Researcher: The target is the acyl-coenzyme A thioesterase THEM4 from candidate-phyla bacteria, possibly just one domain of it: MCFCCGPRNPVGLKLTFETLPDGRMRTYWTPRPEHQGFKEIVHGGLVATLMDEVMIRLLHALGIRAVTAELSTRFLRPLRTGKRYRFESRLLEDKGRVVTAEAEGFDEESGERVARGSAKCVRVRGPSAS

The starting design is a minibinder of 83 residues: GEFEAFVAQNAEFFERKAARLAAALAEDGDEVKTETTEDLKKEDGLWVYTRTIKKTSGNNSAEMTMRVTEDNEVTIKQDFDFG

Modelled complex:
Amino acid sequence: MCFCCGPRNPVGLKLTFETLPDGRMRTYWTPRPEHQGFKEIVHGGLVATLMDEVMIRLLHALGIRAVTAELSTRFLRPLRTGKRYRFESRLLEDKGRVVTAEAEGFDEESGERVARGSAKCVRVRGPSAS
Amino acid sequence: GEFEAFVAQNAEFFERKAARLAAALAEDGDEVKTETTEDLKKEDGLWVYTRTIKKTSGNNSAEMTMRVTEDNEVTIKQDFDFG
Repeated sequence: MCFCCGPRNPVGLKLTFETLPDGRMRTYWTPRPEHQGFKEIVHGGLVATLMDEVMIRLLHALGIRAVTAELSTRFLRPLRTGKRYRFESRLLEDKGRVVTAEAEGFDEESGERVARGSAKCVRVRGPSAS
Repeated sequence: GEFEAFVAQNAEFFERKAARLAAALAEDGDEVKTETTEDLKKEDGLWVYTRTIKKTSGNNSAEMTMRVTEDNEVTIKQDFDFG
């Protein structure tokens, strides 16, 4: 059973995801005021959503059908509304049955890392979820 | 405090993922039962919050656990059993 659903964006984020030549997945996000949790700080749940999404999109683009067993995110710095962020993911390891992806979020202007995360997934066989 | 707010914000993401579990588990017409447990304790000097949601529908079940630590790490684990 594949649980990598297509782009679900329940909070109205209109993100464009692109595959880079080296196989990484990337998206840009400038959070708006409605994305704040408190005093211009972006809601942590949205950051987690974006981390999850950029890794899910990566696996889909690579043709990997898998069930996520573990999803981890470390929040390094608060994200602020009005600032531009870059989120990237890459395949970290493919041991056949177990596939690991990682993602990082950056402040595009300063280059500072604001979040890092990973997903451990178990590969399943079946049709692509395109 | 800040930890409680951080937990609440990540719990919103967790609950949305758990809601998708109901859709994935349910066969047409089957009821989905939900059990939720929580725990809050110190591990190695840091507060750690856990919330576990178990959903069952017919012979199918899924369990999701969110773990949030005071040093800003969030882990979500999930396990499915399709009978």

Where do they meet?

Modeller: Every structure and binding effect here is computed, not measured. The binder's strand 4 pairs with the target strand running from Val67 to Phe75. Its first helix lies against the target's His43 loop and the helical stretch from Gly44 to Asp52. The starting design is our first reference.

Researcher: What does Phe6→Tyr do in the binder's first helix?

Modeller: The modelled interaction gets much weaker. Phe6 rests against target Phe75, whereas the tyrosine variant has no reliable predicted placement. The added hydroxyl may be hard to accommodate in that greasy contact.

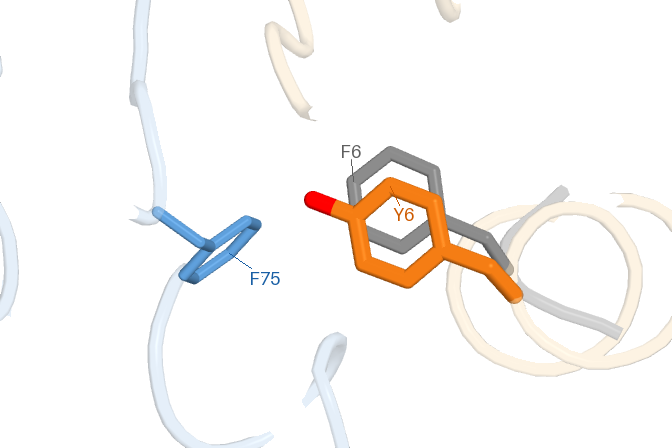
Phe6→Tyr beside target Phe75, with the old side chain gray, the new one orange and target residues blue. Only one of the repeated predictions is pictured each time, with dashes for its possible hydrogen bonds; the text follows the consensus of the predictions, so the two can differ.

Researcher: And Ala5→Arg, next door?

Modeller: It ranks better and becomes the reference. Alanine has no steady target contact, while arginine reaches target Phe38, and its long, flat-tipped side chain can suit an aromatic ring. Elsewhere, binder Phe80 loses contact with target Val67.

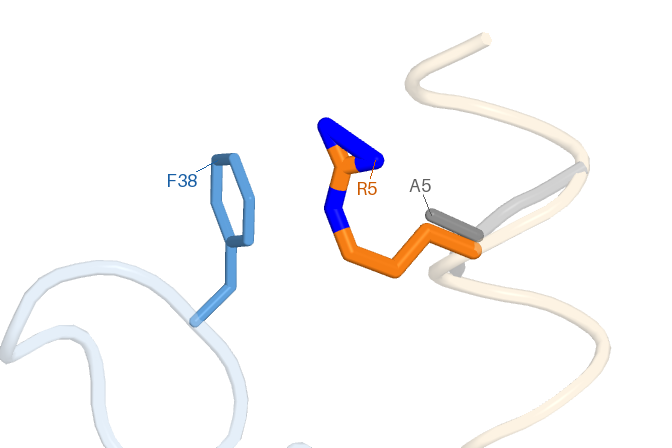
Ala5→Arg with target Phe38.

Researcher: How about Asn10→His?

Modeller: That variant scores below the reference. Histidine keeps asparagine's contact with target Phe75 and adds Gly44, but binder Phe13 loses target Asp52 and Leu71, and binder Gln78 stops packing against target Thr68. The ring may nudge the binder out of position.

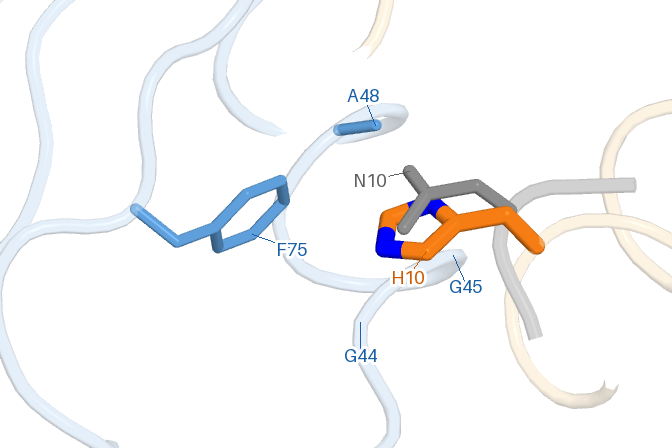
Asn10→His with target Gly44, Gly45, Ala48 and Phe75.

Researcher: What comes of Glu2→Asp + Arg5→Ala + Glu12→Ala + Thr75→Ile?

Modeller: Together they rank far worse. Position 2 has no steady target contact either way. Ala5 gives up target Phe38, and Ala12 only grazes target His43, to which glutamate hydrogen-bonds. On strand 4, Ile75 touches target Glu70 and Ser72 but cannot make threonine's hydrogen bond to Ser72. Any of these losses could contribute.

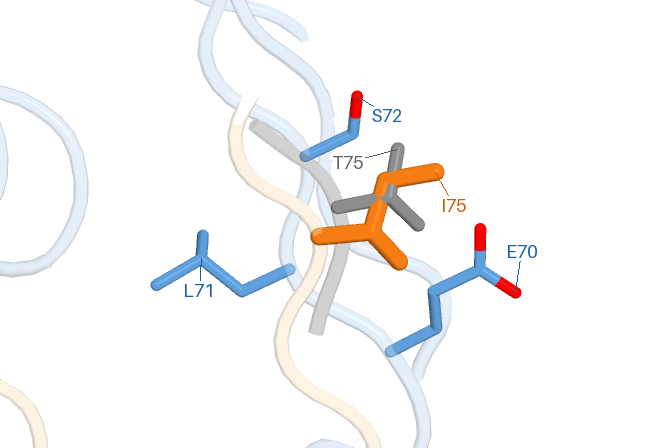
Thr75→Ile with target Glu70, Leu71 and Ser72.

Researcher: What about Gln9→Glu?

Modeller: It is predicted to be helpful, so Glu9 joins Arg5 in the reference. Both side chains lie against target His43 and hydrogen-bond to the backbone of Gly44, so the contacts don't explain the gain. Perhaps a charged carboxylate accepts that bond better than an amide.

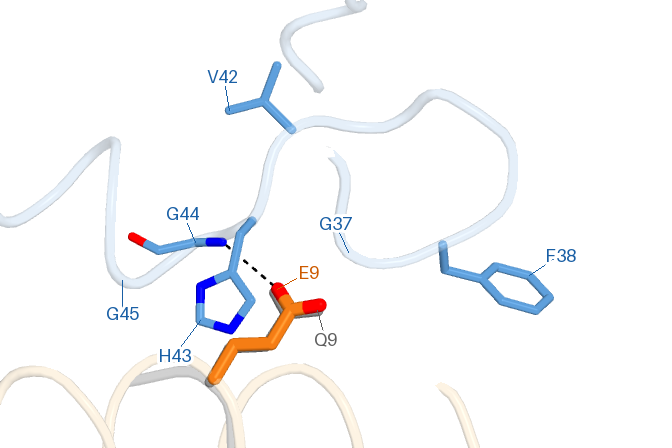
Gln9→Glu with target Gly37, Phe38, Val42, His43, Gly44 and Gly45.

Researcher: Does Val7→Ala matter?

Modeller: It is predicted to be harmless, with no gain either, and Val7 stays. Neither residue at this helix position steadily touches the target.

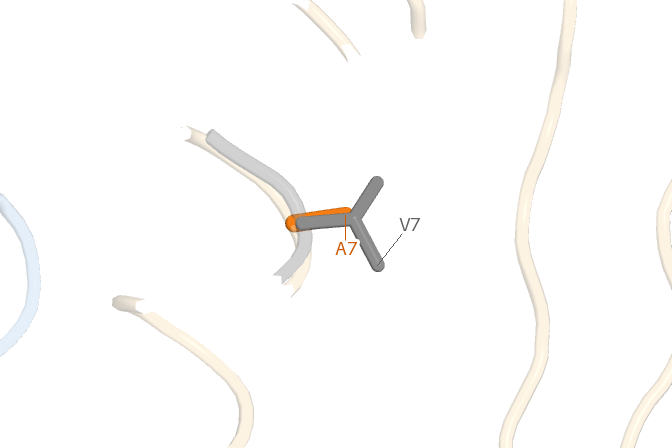
Val7→Ala, with no target residue close enough to draw.

Researcher: And Lys55→Met, on the binder's strand 2?

Modeller: The modelled interaction gets stronger, and Met55 is carried forward. Neither residue has a steady target contact, though binder Phe80 regains target Val67. The effect is presumably indirect, perhaps through the packing of the binder's own sheet.

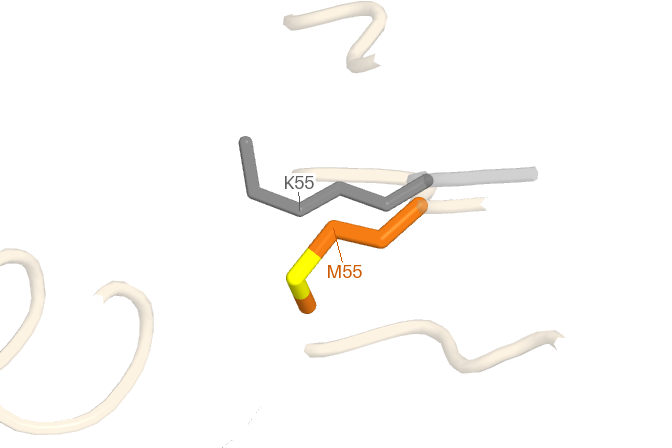
Lys55→Met, with no target residue near enough to show.

Researcher: Back in the first helix, how does Lys17→Ile fare?

Modeller: It scores far below the reference. Lysine forms a salt bridge with target Asp52, and isoleucine trades that for a contact with target Phe3. Binder Asn10 also loses target Phe75, and binder Phe13 loses Asp52. The charge pair probably helps hold the helix in place.

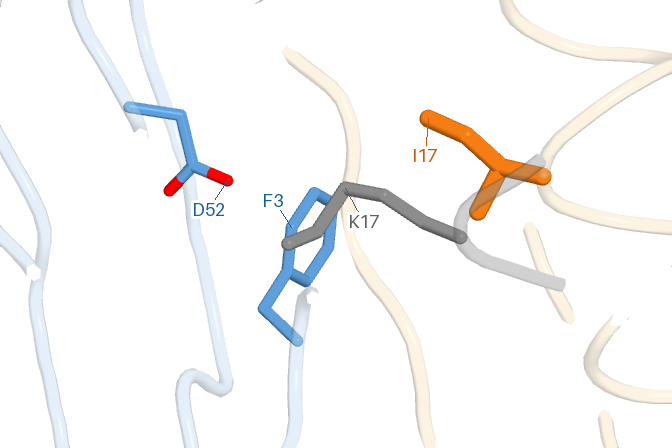
Lys17→Ile with target Phe3 and Asp52.

Researcher: What happens with Arg5→Ile?

Modeller: It ranks about level, so arginine stays. Isoleucine has no steady target contact, which suggests that touching target Phe38 is dispensable.

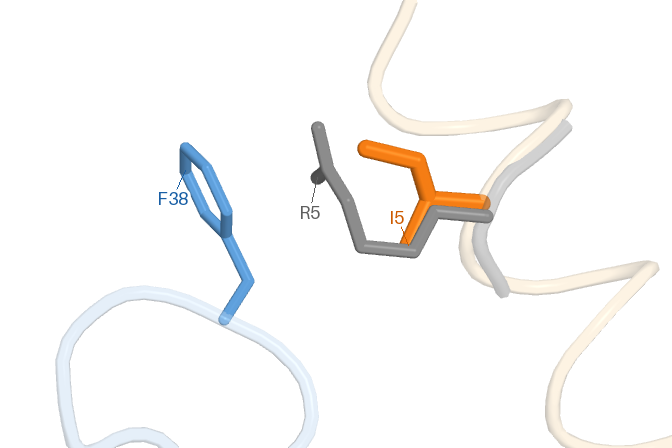
Arg5→Ile with target Phe38.

Researcher: And Arg5→Gln?

Modeller: The modelled interaction is essentially unchanged, and the reference stands. Glutamine gives up target Phe38 and only brushes Gly37. Since isoleucine and glutamine both match arginine, the Phe38 contact is a doubtful explanation for arginine's earlier gain over alanine.

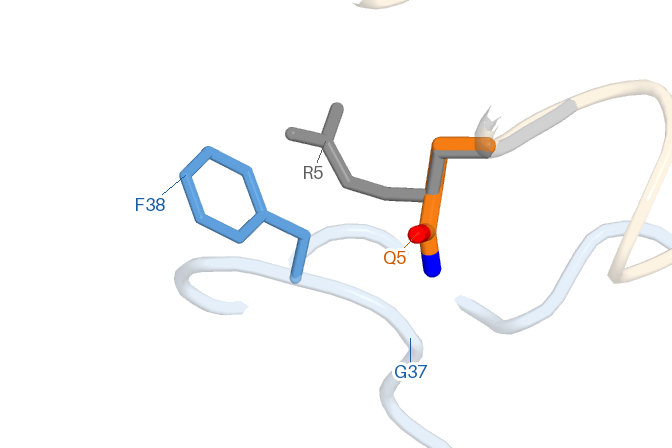
Arg5→Gln with target Gly37 and Phe38.

Researcher: What does Glu12→Lys give?

Modeller: This change is predicted to be harmful. Lysine still lies against target His43 but loses glutamate's hydrogen bond, and binder Gln78 no longer packs against target Thr68. The histidine seems to prefer an acceptor here, which would also fit the earlier variant containing Ala12.

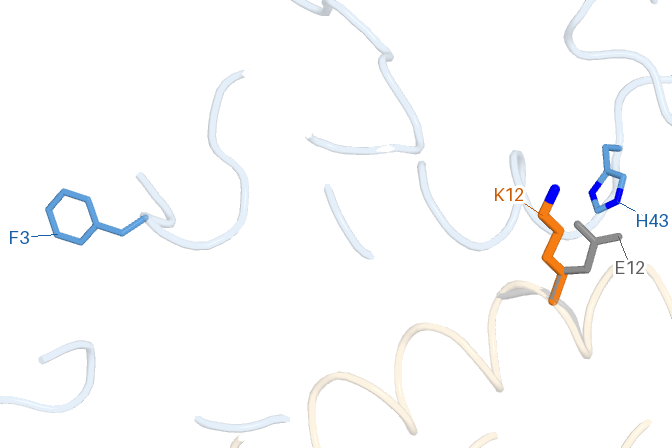
Glu12→Lys with target Phe3 and His43.

Researcher: How about Phe13→Tyr?

Modeller: It ranks worse. Both rings sit against target Gly45, Ala48, Thr49, Asp52 and Leu71, and tyrosine even adds a hydrogen bond to Asp52. That bond may not repay the cost of taking a hydroxyl out of water and fitting it into this spot.

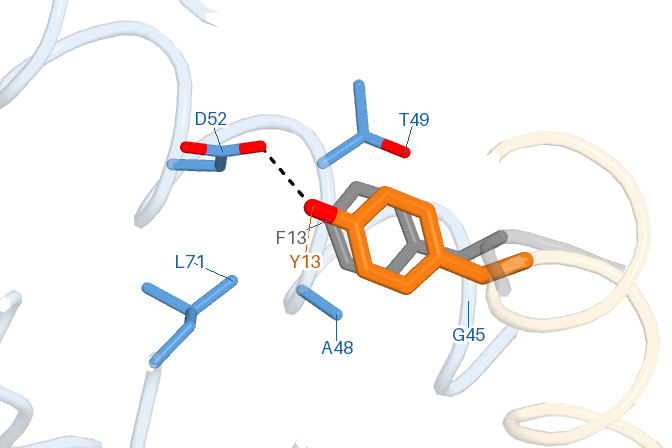
Phe13→Tyr with target Gly45, Ala48, Thr49, Asp52 and Leu71.

Researcher: And Arg16→Phe?

Modeller: It scores about the same and isn't kept. Arg16 hydrogen-bonds to target Thr49 in the starting design, but in this reference it merely skims Phe3, Pro10 and Val11. Phenylalanine settles against target Phe3, Cys4 and Pro10, and binder Glu12 and Phe13 also reach Phe3. Extra contact near the target's N-terminus apparently adds little.

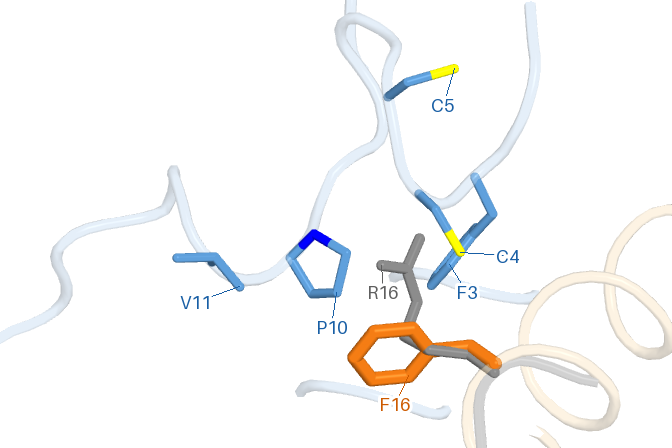
Arg16→Phe with target Phe3, Cys4, Cys5, Pro10 and Val11.

Researcher: What about Asn10→Ile?

Modeller: It is predicted to be neutral, and Asn10 remains. Isoleucine keeps target Phe75 and adds Gly44, while binder Thr75 loses its hydrogen bond to target Ser72. Histidine touches the same residues, so its penalty may come from its ring shape or polarity.

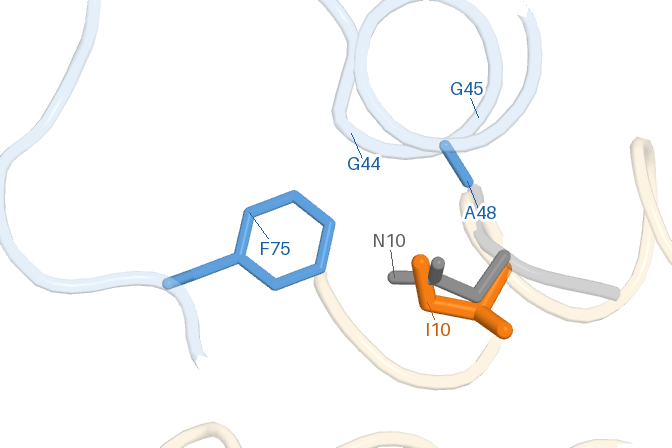
Asn10→Ile with target Gly44, Gly45, Ala48 and Phe75.

Researcher: On strand 4, what does Ile76→His do?

Modeller: The variant ranks far below the reference. Backbone pairing with target Leu71 survives, and binder Phe80 gains target Phe3. However, binder Asn10 loses target Phe75, and binder Phe13 loses Asp52 and Leu71. Isoleucine suits strands and may support the helix, which a polar ring could displace.

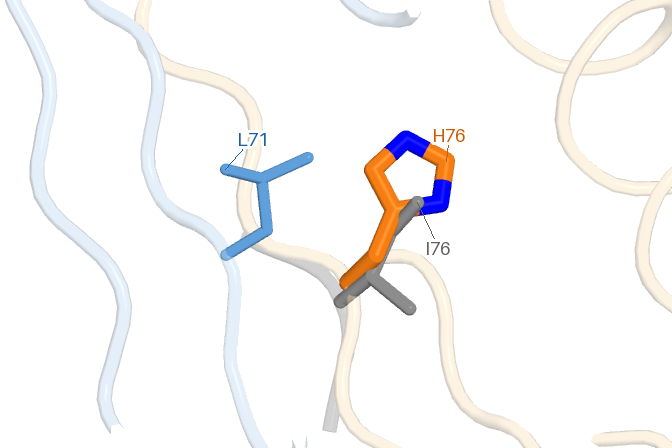
Ile76→His with target Leu71.

Researcher: And Ala24→Leu + Thr69→Val + Glu73→His + Thr75→Ile?

Modeller: The modelled interaction gets stronger, and the whole set is kept. In both this variant and the reference, binder positions 24 and 69, in helix 1 and strand 3, lack steady target contacts. His73 replaces glutamate's salt bridge to target Arg74 with hydrogen bonds to Ser72 and Arg74, and still lies against Arg74. Ile75 keeps target Glu70 but drops the hydrogen bond to Ser72. Binder Asp71 also loses its salt bridge and backbone hydrogen bond to Arg74. No single change can take the credit, and Thr75→Ile also appears in the earlier set that ranks far worse.

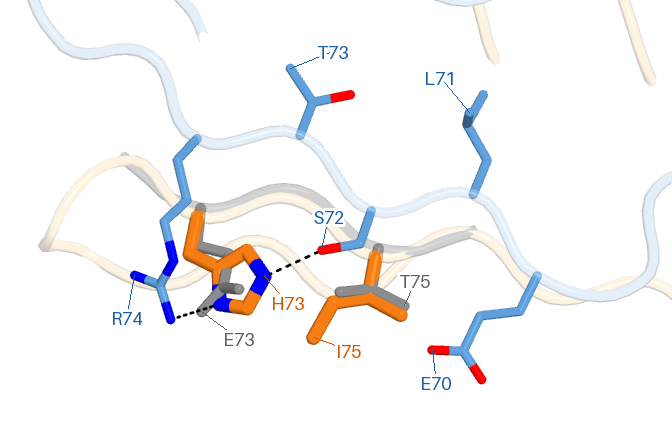
Glu73→His + Thr75→Ile with target Glu70, Leu71, Ser72, Thr73 and Arg74.

Researcher: Which design is best overall?

Modeller: That last variant, which ranks far better than the start and has a confidently predicted interface. It carries Ala5→Arg + Gln9→Glu + Ala24→Leu + Lys55→Met + Thr69→Val + Glu73→His + Thr75→Ile, giving: GEFERFVAENAEFFERKAARLAALLAEDGDEVKTETTEDLKKEDGLWVYTRTIKMTSGNNSAEMTMRVVEDNHVIIKQDFDFG

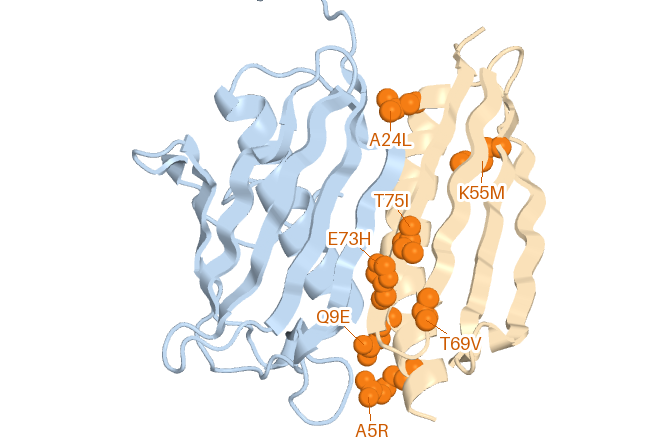
The final complex, with the target pale blue, the binder pale orange and side chains that differ from the start as orange spheres.

Researcher: So what does this target want from a binder?

Modeller: The predictions favor a paired strand with a helix beside it. Binder residues 72, 74, 76 and 78 make backbone hydrogen bonds to target Phe75, Thr73, Leu71 and Ala69, and position 76 does much better with isoleucine than histidine.

On the helix, they favor plain aromatic rings: Phe6 against target Phe75, and Phe13 against the patch around Ala48 and Leu71. They also favor well-placed charges, with Glu9 at the backbone of target Gly44, Glu12 at His43 and Lys17 at Asp52.

Binder positions 5, 7 and 16 tolerate some variety, position 10 accepts asparagine or isoleucine, and the salt bridges to target Arg74 appear replaceable. The predictions argue against tyrosine at 6 or 13, histidine at 10 or 76, a positive charge at 12, and trading the Asp52 salt bridge for a hydrophobic contact.